# Substitutions in a minibinder against a TraR/DksA family regulator

The target was a TraR/DksA family transcriptional regulator from Rhodanobacteraceae.

Target sequence: MKEHPDFDKAFLATQRHRLIGMRDELLSMANFASHEQSDLQREAGGEAHDDADSAERLAIEENNEAQLSALTRRLAKIKRAIEKIDTGSYGISDRSGEPITRARLLAMPEAIYAAHEA

Starting binder sequence: SKEEKRRKLIRKVADLLFELMGAKDMKDNPKDSDEIKKAKKKAIDAYKKFKKKNKKDKDIKKHLKALQAVAKALKELSKLLNN

Modelled complex:
Amino acid sequence: MKEHPDFDKAFLATQRHRLIGMRDELLSMANFASHEQSDLQREAGGEAHDDADSAERLAIEENNEAQLSALTRRLAKIKRAIEKIDTGSYGISDRSGEPITRARLLAMPEAIYAAHEA
Amino acid sequence: SKEEKRRKLIRKVADLLFELMGAKDMKDNPKDSDEIKKAKKKAIDAYKKFKKKNKKDKDIKKHLKALQAVAKALKELSKLLNN
């Protein structure tokens, strides 16, 4: 038995569009996570030429791993939220089957759990 | 190992980015402009090349470059779809 919020098609389309915009923002972030960030910020390569570059490079590599992890988690939530819109379960918690409030979905389009479950 | 963890994370990001474009956005559509058809092919080709490099290549720098190429191609496609 399904007990989910009754969202009209206009709301679902709006939320889907917001999630797609978030995906596109993360596509931009994936470009700059590499030390070769040419695609997003108008190529600036070739400006680092000294030994301090080696220490900076190590810091970038550590930052890239954290960024990749965070990016993975964020993308998975967005993917699941879009999937739920497409299959008709958007607004229903993946954990409990309880409704996710409209206010929460307006604030956090990628929400897949109710606020008290998060 | 640390390098293997990074390789898997890079692969997962690429897979998620490509999957998030959705089957609808990546399907061959006869109404697509020539620009959109070209952008779709470029994205598919970039992802295919990425998967080959990611399989057994231990060079993280090359993996990140290949991921960057995938993200760039998908961003161009997304802009052309203008959604």

All structures and outcomes described here were predicted by computation, not measured.

## V13L

The starting design was the first baseline. Its V13, in helix 1, rested against target L71. Modelled in the complex, the V13L variant appeared to be a far weaker binder. Leucine reached target L75 as well as L71, so the contacts alone did not explain the loss; perhaps the longer side chain fitted poorly.

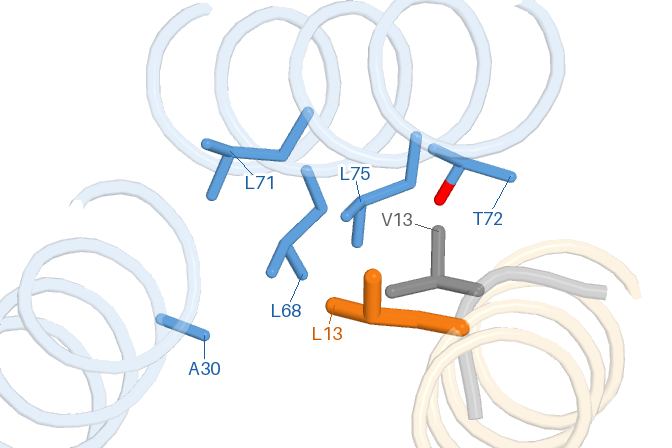
V13L near target L68, L71, T72 and L75, with the old side chain gray, the new one orange and target residues blue. In every panel, a dashed line is a polar contact in that particular model; a bond that most other predictions lack is treated as absent in the text.

## K75L

Binder K75, in helix 3, hydrogen-bonded to target S28. Swapping in leucine left predicted binding about the same, and the baseline stood. Leucine lay against target L27 and S28, plausibly trading a polar contact for nonpolar packing of similar value.

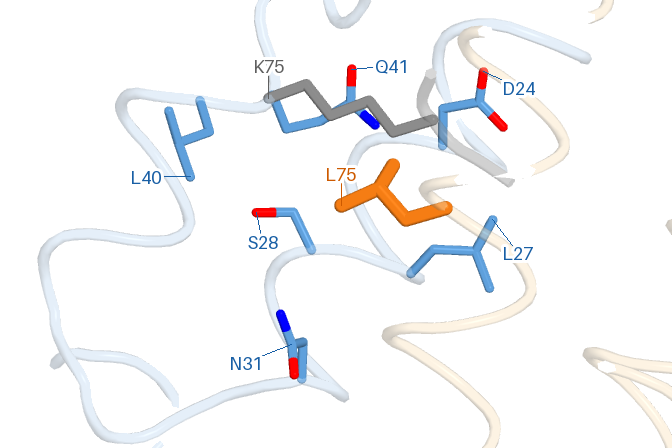
K75L beside target D24, L27, S28 and N31.

## R6L and L17K

In helix 1, binder R6 touched target E61 and formed a salt bridge with E65, while binder L17 contacted target L27 and L75. With both substitutions introduced, the prediction was severe impairment. No reliable bound arrangement emerged. Placing a charge between two target leucines was a likely cost, although neither substitution was tested alone.

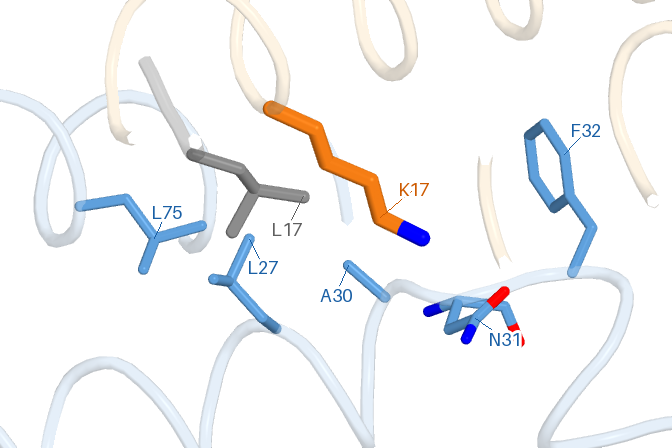
L17K near target L27, A30, F32 and L75.

## K2H and E19R

Also in helix 1, binder K2 grazed target E65, and binder E19 lay against target K79. The variant bearing K2H and E19R was predicted to fall far below the baseline. It could not be placed confidently on the target. Arginine may have repelled target K79, but a contribution from K2H could not be excluded.

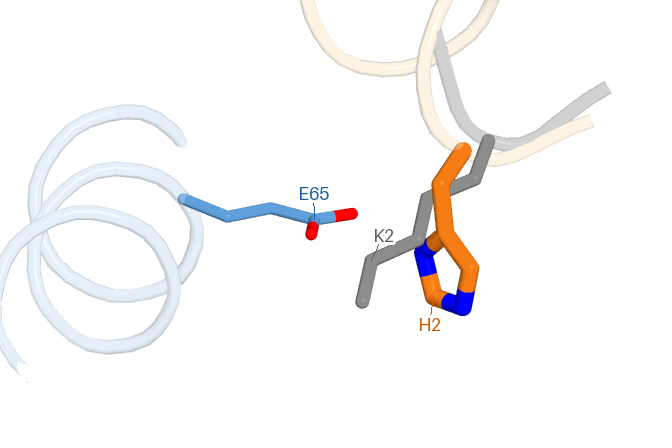
K2H beside target E65, with the variant laid onto the baseline's pose.

## L16R and L20W

Binder L16 contacted target T72 and L75. One turn along helix 1, L20 met target R23, L75, I78 and K79, with a backbone hydrogen bond to R23. In the model, this variant seemed a much weaker binder. Its position became uncertain, possibly because the largely nonpolar patch could not accommodate the added charge and bulk.

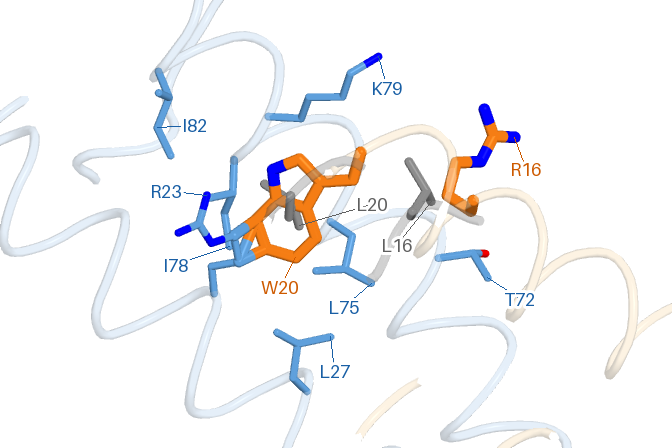
L16R and L20W among target R23, T72, L75, I78 and K79.

## K12L and V13S

Binder K12 leaned on target T72, and its neighbour V13 on target L71. Swapping in leucine and serine left expected binding far weaker. No dependable complex was obtained. Small, polar serine probably suited target L71 poorly, though K12L may also have mattered.

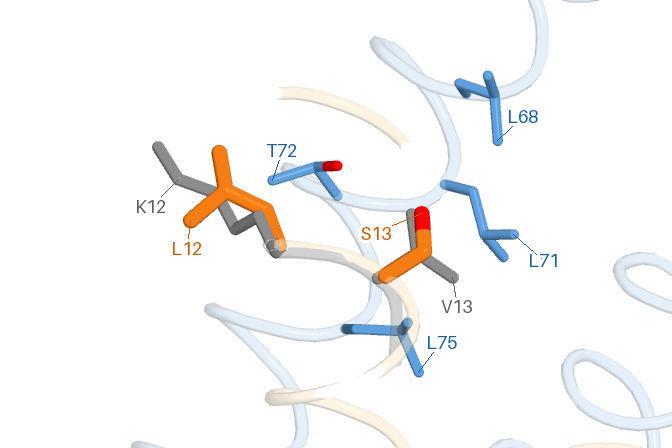
K12L and V13S near target L68, L71, T72 and L75, with the variant laid onto the baseline's pose.

## V13Y and Q68K

Binder V13 contacted target L71, whereas Q68, in binder helix 3, only brushed target N31, S34 and S38. The computed verdict on this pair was a large impairment. Tyrosine spread over target L68, L71, T72 and L75, and lysine met target S34. As with V13L, wider contact accompanied a worse result, suggesting limited room at position 13.

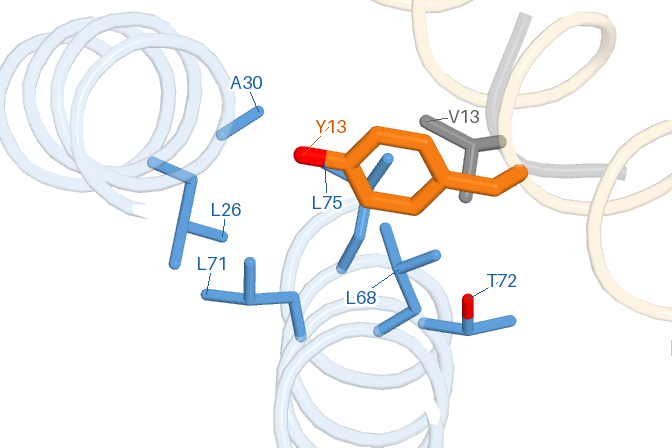
V13Y among target L68, L71, T72 and L75.

## L74V and N83V

Binder L74, in helix 3, sat against target L27; the binder's terminal N83 had no stable partner. The variant bearing both valines underperformed the baseline in the prediction. Binder V74 lost steady contact, and V83 only skimmed target I20. Binder Q68 gained target F32, but hydrogen bonds from binder L20 to target R23 and binder S78 to target D24 disappeared. The binder may have shifted slightly.

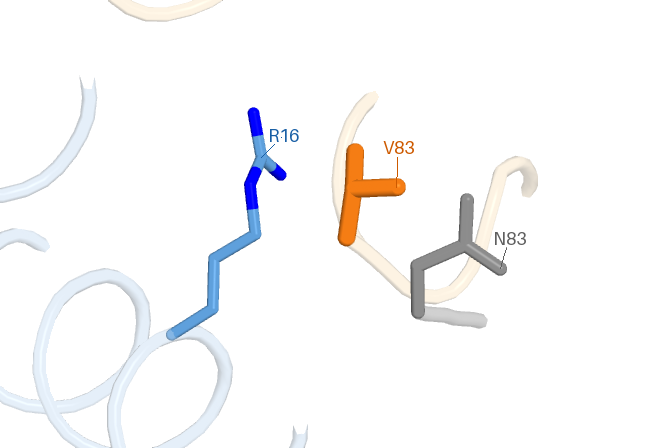
N83V near target R16, with the baseline binder laid onto the new pose.

## L20D and L64Y

Binder L20 lay among target R23, L75, I78 and K79, while L64, in binder helix 3, scarcely reached target S34 and N64. Once modelled, the variant looked a far weaker binder. Aspartate formed a salt bridge with target R23 but gave up the backbone hydrogen bond and target L75 and I78. Tyrosine met target L68, and binder E19 and L74 lost their packing. The salt bridge probably could not repay the cost of a charge beside nonpolar residues.

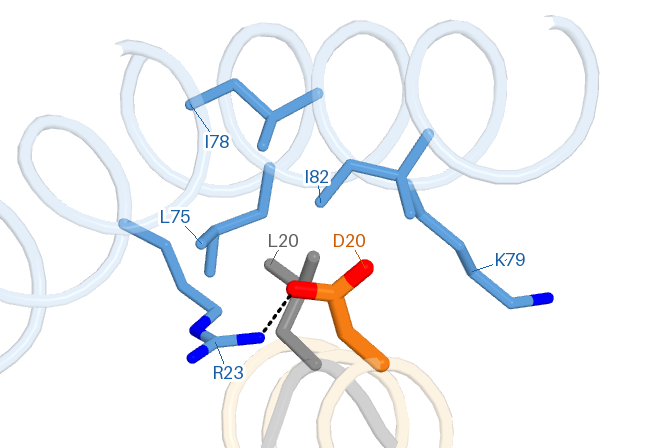
L20D among target R23, L75, I78 and K79.

## L64K and Q68H

Binder L64 and Q68 both made only glancing contacts around target S34. Swapping in lysine and histidine weakened predicted binding. Lysine hydrogen-bonded to target Q37, while histidine hydrogen-bonded to target N31 and touched H35. These gains did not account for the outcome, though exposed hydrogen bonds often add little because they replace bonds to water.

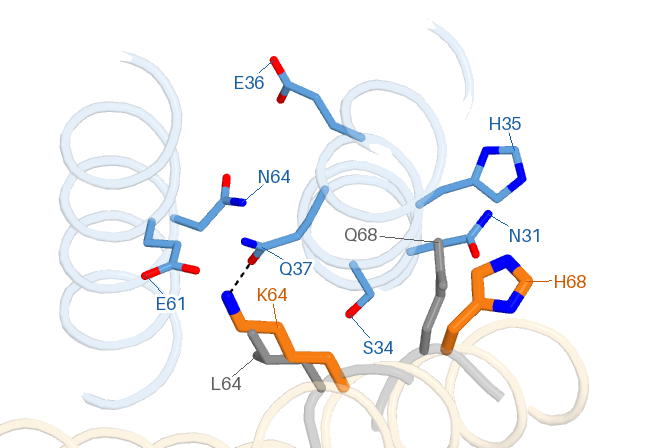
L64K and Q68H near target N31, S34, H35 and Q37.

## R6L and L20A

Binder R6 paired with target E65, and binder L20 reached target R23, L75, I78 and K79. With leucine and alanine introduced, the prediction was improvement, and this variant became the baseline. Binder L6 packed against target N64 and E65. Alanine kept target R23 and K79, including the backbone hydrogen bond, and binder V13 gained target L68.

A smaller residue 20 may have let helix 1 settle better, although the credit could not be divided. R6L was evidently tolerable here, which pointed to L17K as the likelier problem in their earlier pairing.

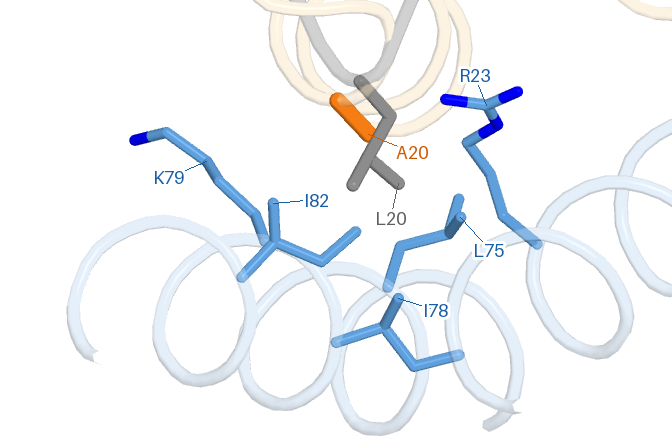
L20A among target R23, L75, I78 and K79.

## E19M

Binder E19 lay against target K79. The variant bearing methionine was predicted to underperform the new baseline. Methionine still touched target K79, while binder L9 gained target S69 and binder L6 lost target N64. Together with the variant containing E19R, this suggested that the negative charge mattered beyond simple packing.

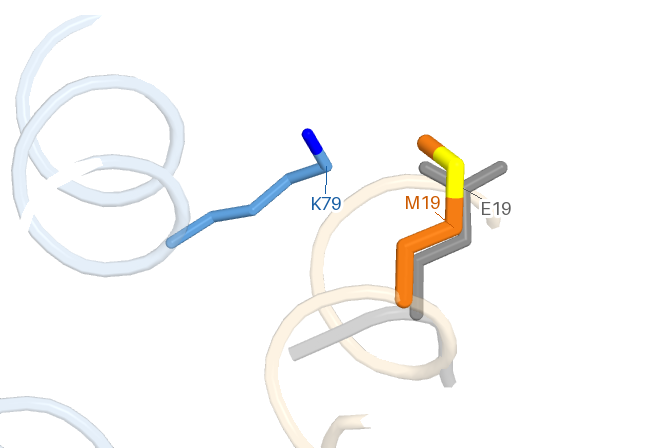
E19M beside target K79.

## L16R

Binder L16 now covered target T72, L75 and A76. Modelled with the target, the L16R variant seemed a weaker binder. Arginine retained target T72 and L75 but not A76, and binder L6 lost target N64. This mostly nonpolar surface probably suited leucine better than a long, charged side chain.

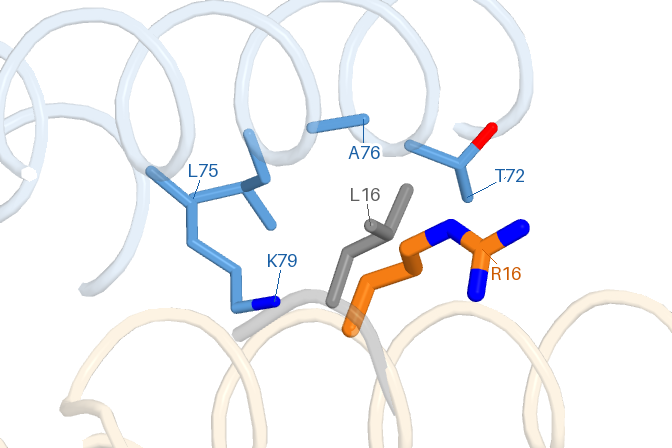
L16R near target T72, L75, A76 and K79.

## A20W and L64I

Binder A20 contacted target R23 and K79, and binder L64 touched target S34. Swapping in tryptophan and isoleucine left modelled binding far weaker. Tryptophan added target L75, I78 and I82, and isoleucine met target F32. However, the backbone hydrogen bond to target R23 vanished, binder M21 lost that same arginine, and binder V13 lost target L68. The large ring may have wedged helix 1 away.

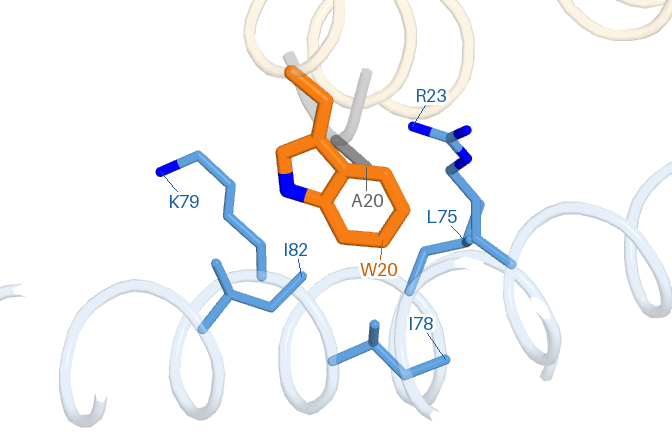
A20W among target R23, L75, I78, K79 and I82.

## L9G and A71G

Binder L9, in helix 1, contacted target E65 and L68; binder A71, in helix 3, contacted target A30 and N31. With both glycines introduced, the computed verdict was impairment. Each made only faint contact, though binder I10 gained target L68 and binder L64 gained target F32. Lost side-chain packing and glycine's tendency to destabilize helices were both plausible causes.

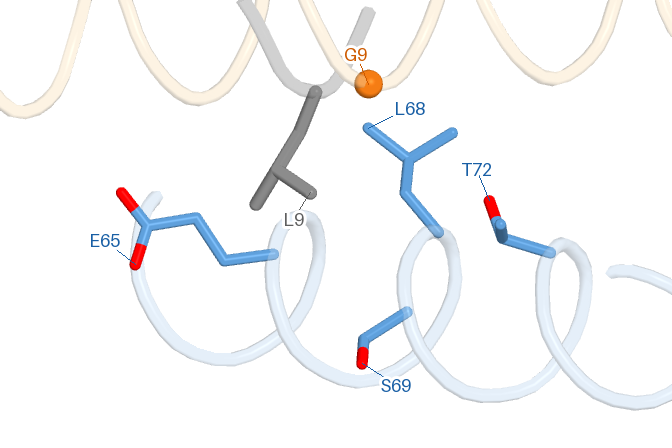
L9G near target E65, L68, S69 and T72.

## I60V and K75L

In helix 3, binder I60 had no lasting target contact, while K75 touched target L27 and hydrogen-bonded to S28. The variant bearing both substitutions outperformed the baseline in the prediction and replaced it. Binder L75 packed across target D24, L27 and S28, binder K72 gained target N31, and valine stayed off the interface. K75L alone had been neutral in the starting design, so the gain may have depended on I60V or on the substitutions already carried forward.

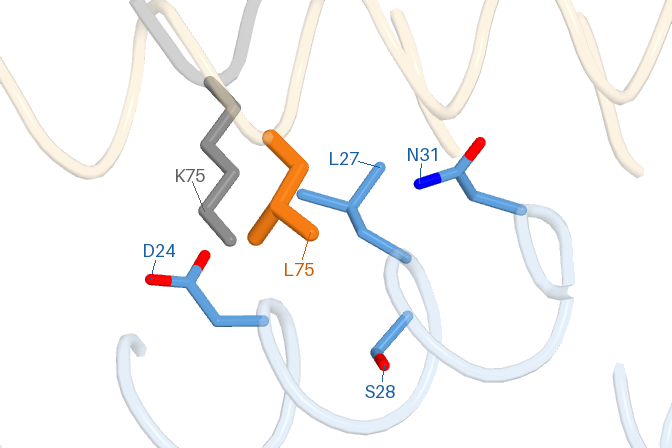
K75L beside target D24, L27, S28 and N31.

## L17M

Binder L17 lay between target L27 and L75. In the modelled complex, the L17M variant appeared a stronger binder, and it was kept. Methionine retained only target L27. Elsewhere, binder K2 formed a salt bridge with target E65, and binder L64 and L67 met target F32, while binder L9, K72 and L74 lost contacts. A flexible but still nonpolar side chain may have allowed both helices to reseat.

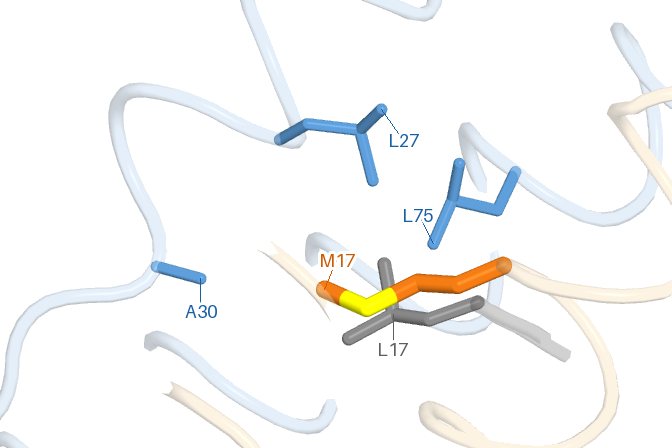
L17M near target L27, A30 and L75.

## The design with R6L, L17M, L20A, I60V and K75L

This was the best design overall, predicted to be far better than the start and to form a well-defined interface.

Final binder sequence: SKEEKLRKLIRKVADLMFEAMGAKDMKDNPKDSDEIKKAKKKAIDAYKKFKKKNKKDKDVKKHLKALQAVAKALLELSKLLNN

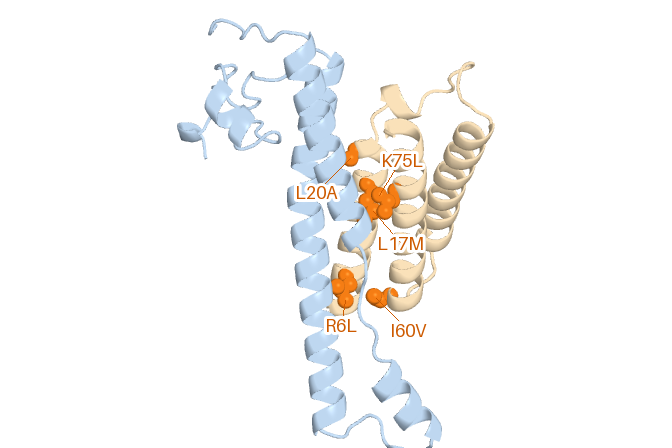
The final complex, with the target pale blue, the binder pale orange and the side chains changed from the start as orange spheres.

## What the predictions favored for this target

The predictions favored a nonpolar stripe on binder helix 1, with L9, I10, V13 and L16 covering target L68, L71, T72, L75 and A76. Valine did best at position 13, leucine beat arginine at 16, and methionine suited 17, facing target L27. The best designs had alanine at 20, with its backbone hydrogen bond to target R23, and leucine at 6. Complementary charges flanked the stripe: binder K2 and K5 with target E65, binder E19 with target K79, and binder D25 with target R16.

On helix 3, the favored arrangement gathered binder L64, L67 and Q68 around target F32, laid binder L75 across target D24, L27 and S28, and kept binder S78 hydrogen-bonded to target R23 and D24.

The predictions disfavored enlarging binder position 13, putting arginine at 16 and removing the acid at 19. Less directly, paired substitutions argued against serine at 13, lysine at 17, tryptophan or aspartate at 20, and glycines on the contacting helix faces. Side chains of fitting size and polarity mattered more than added contacts.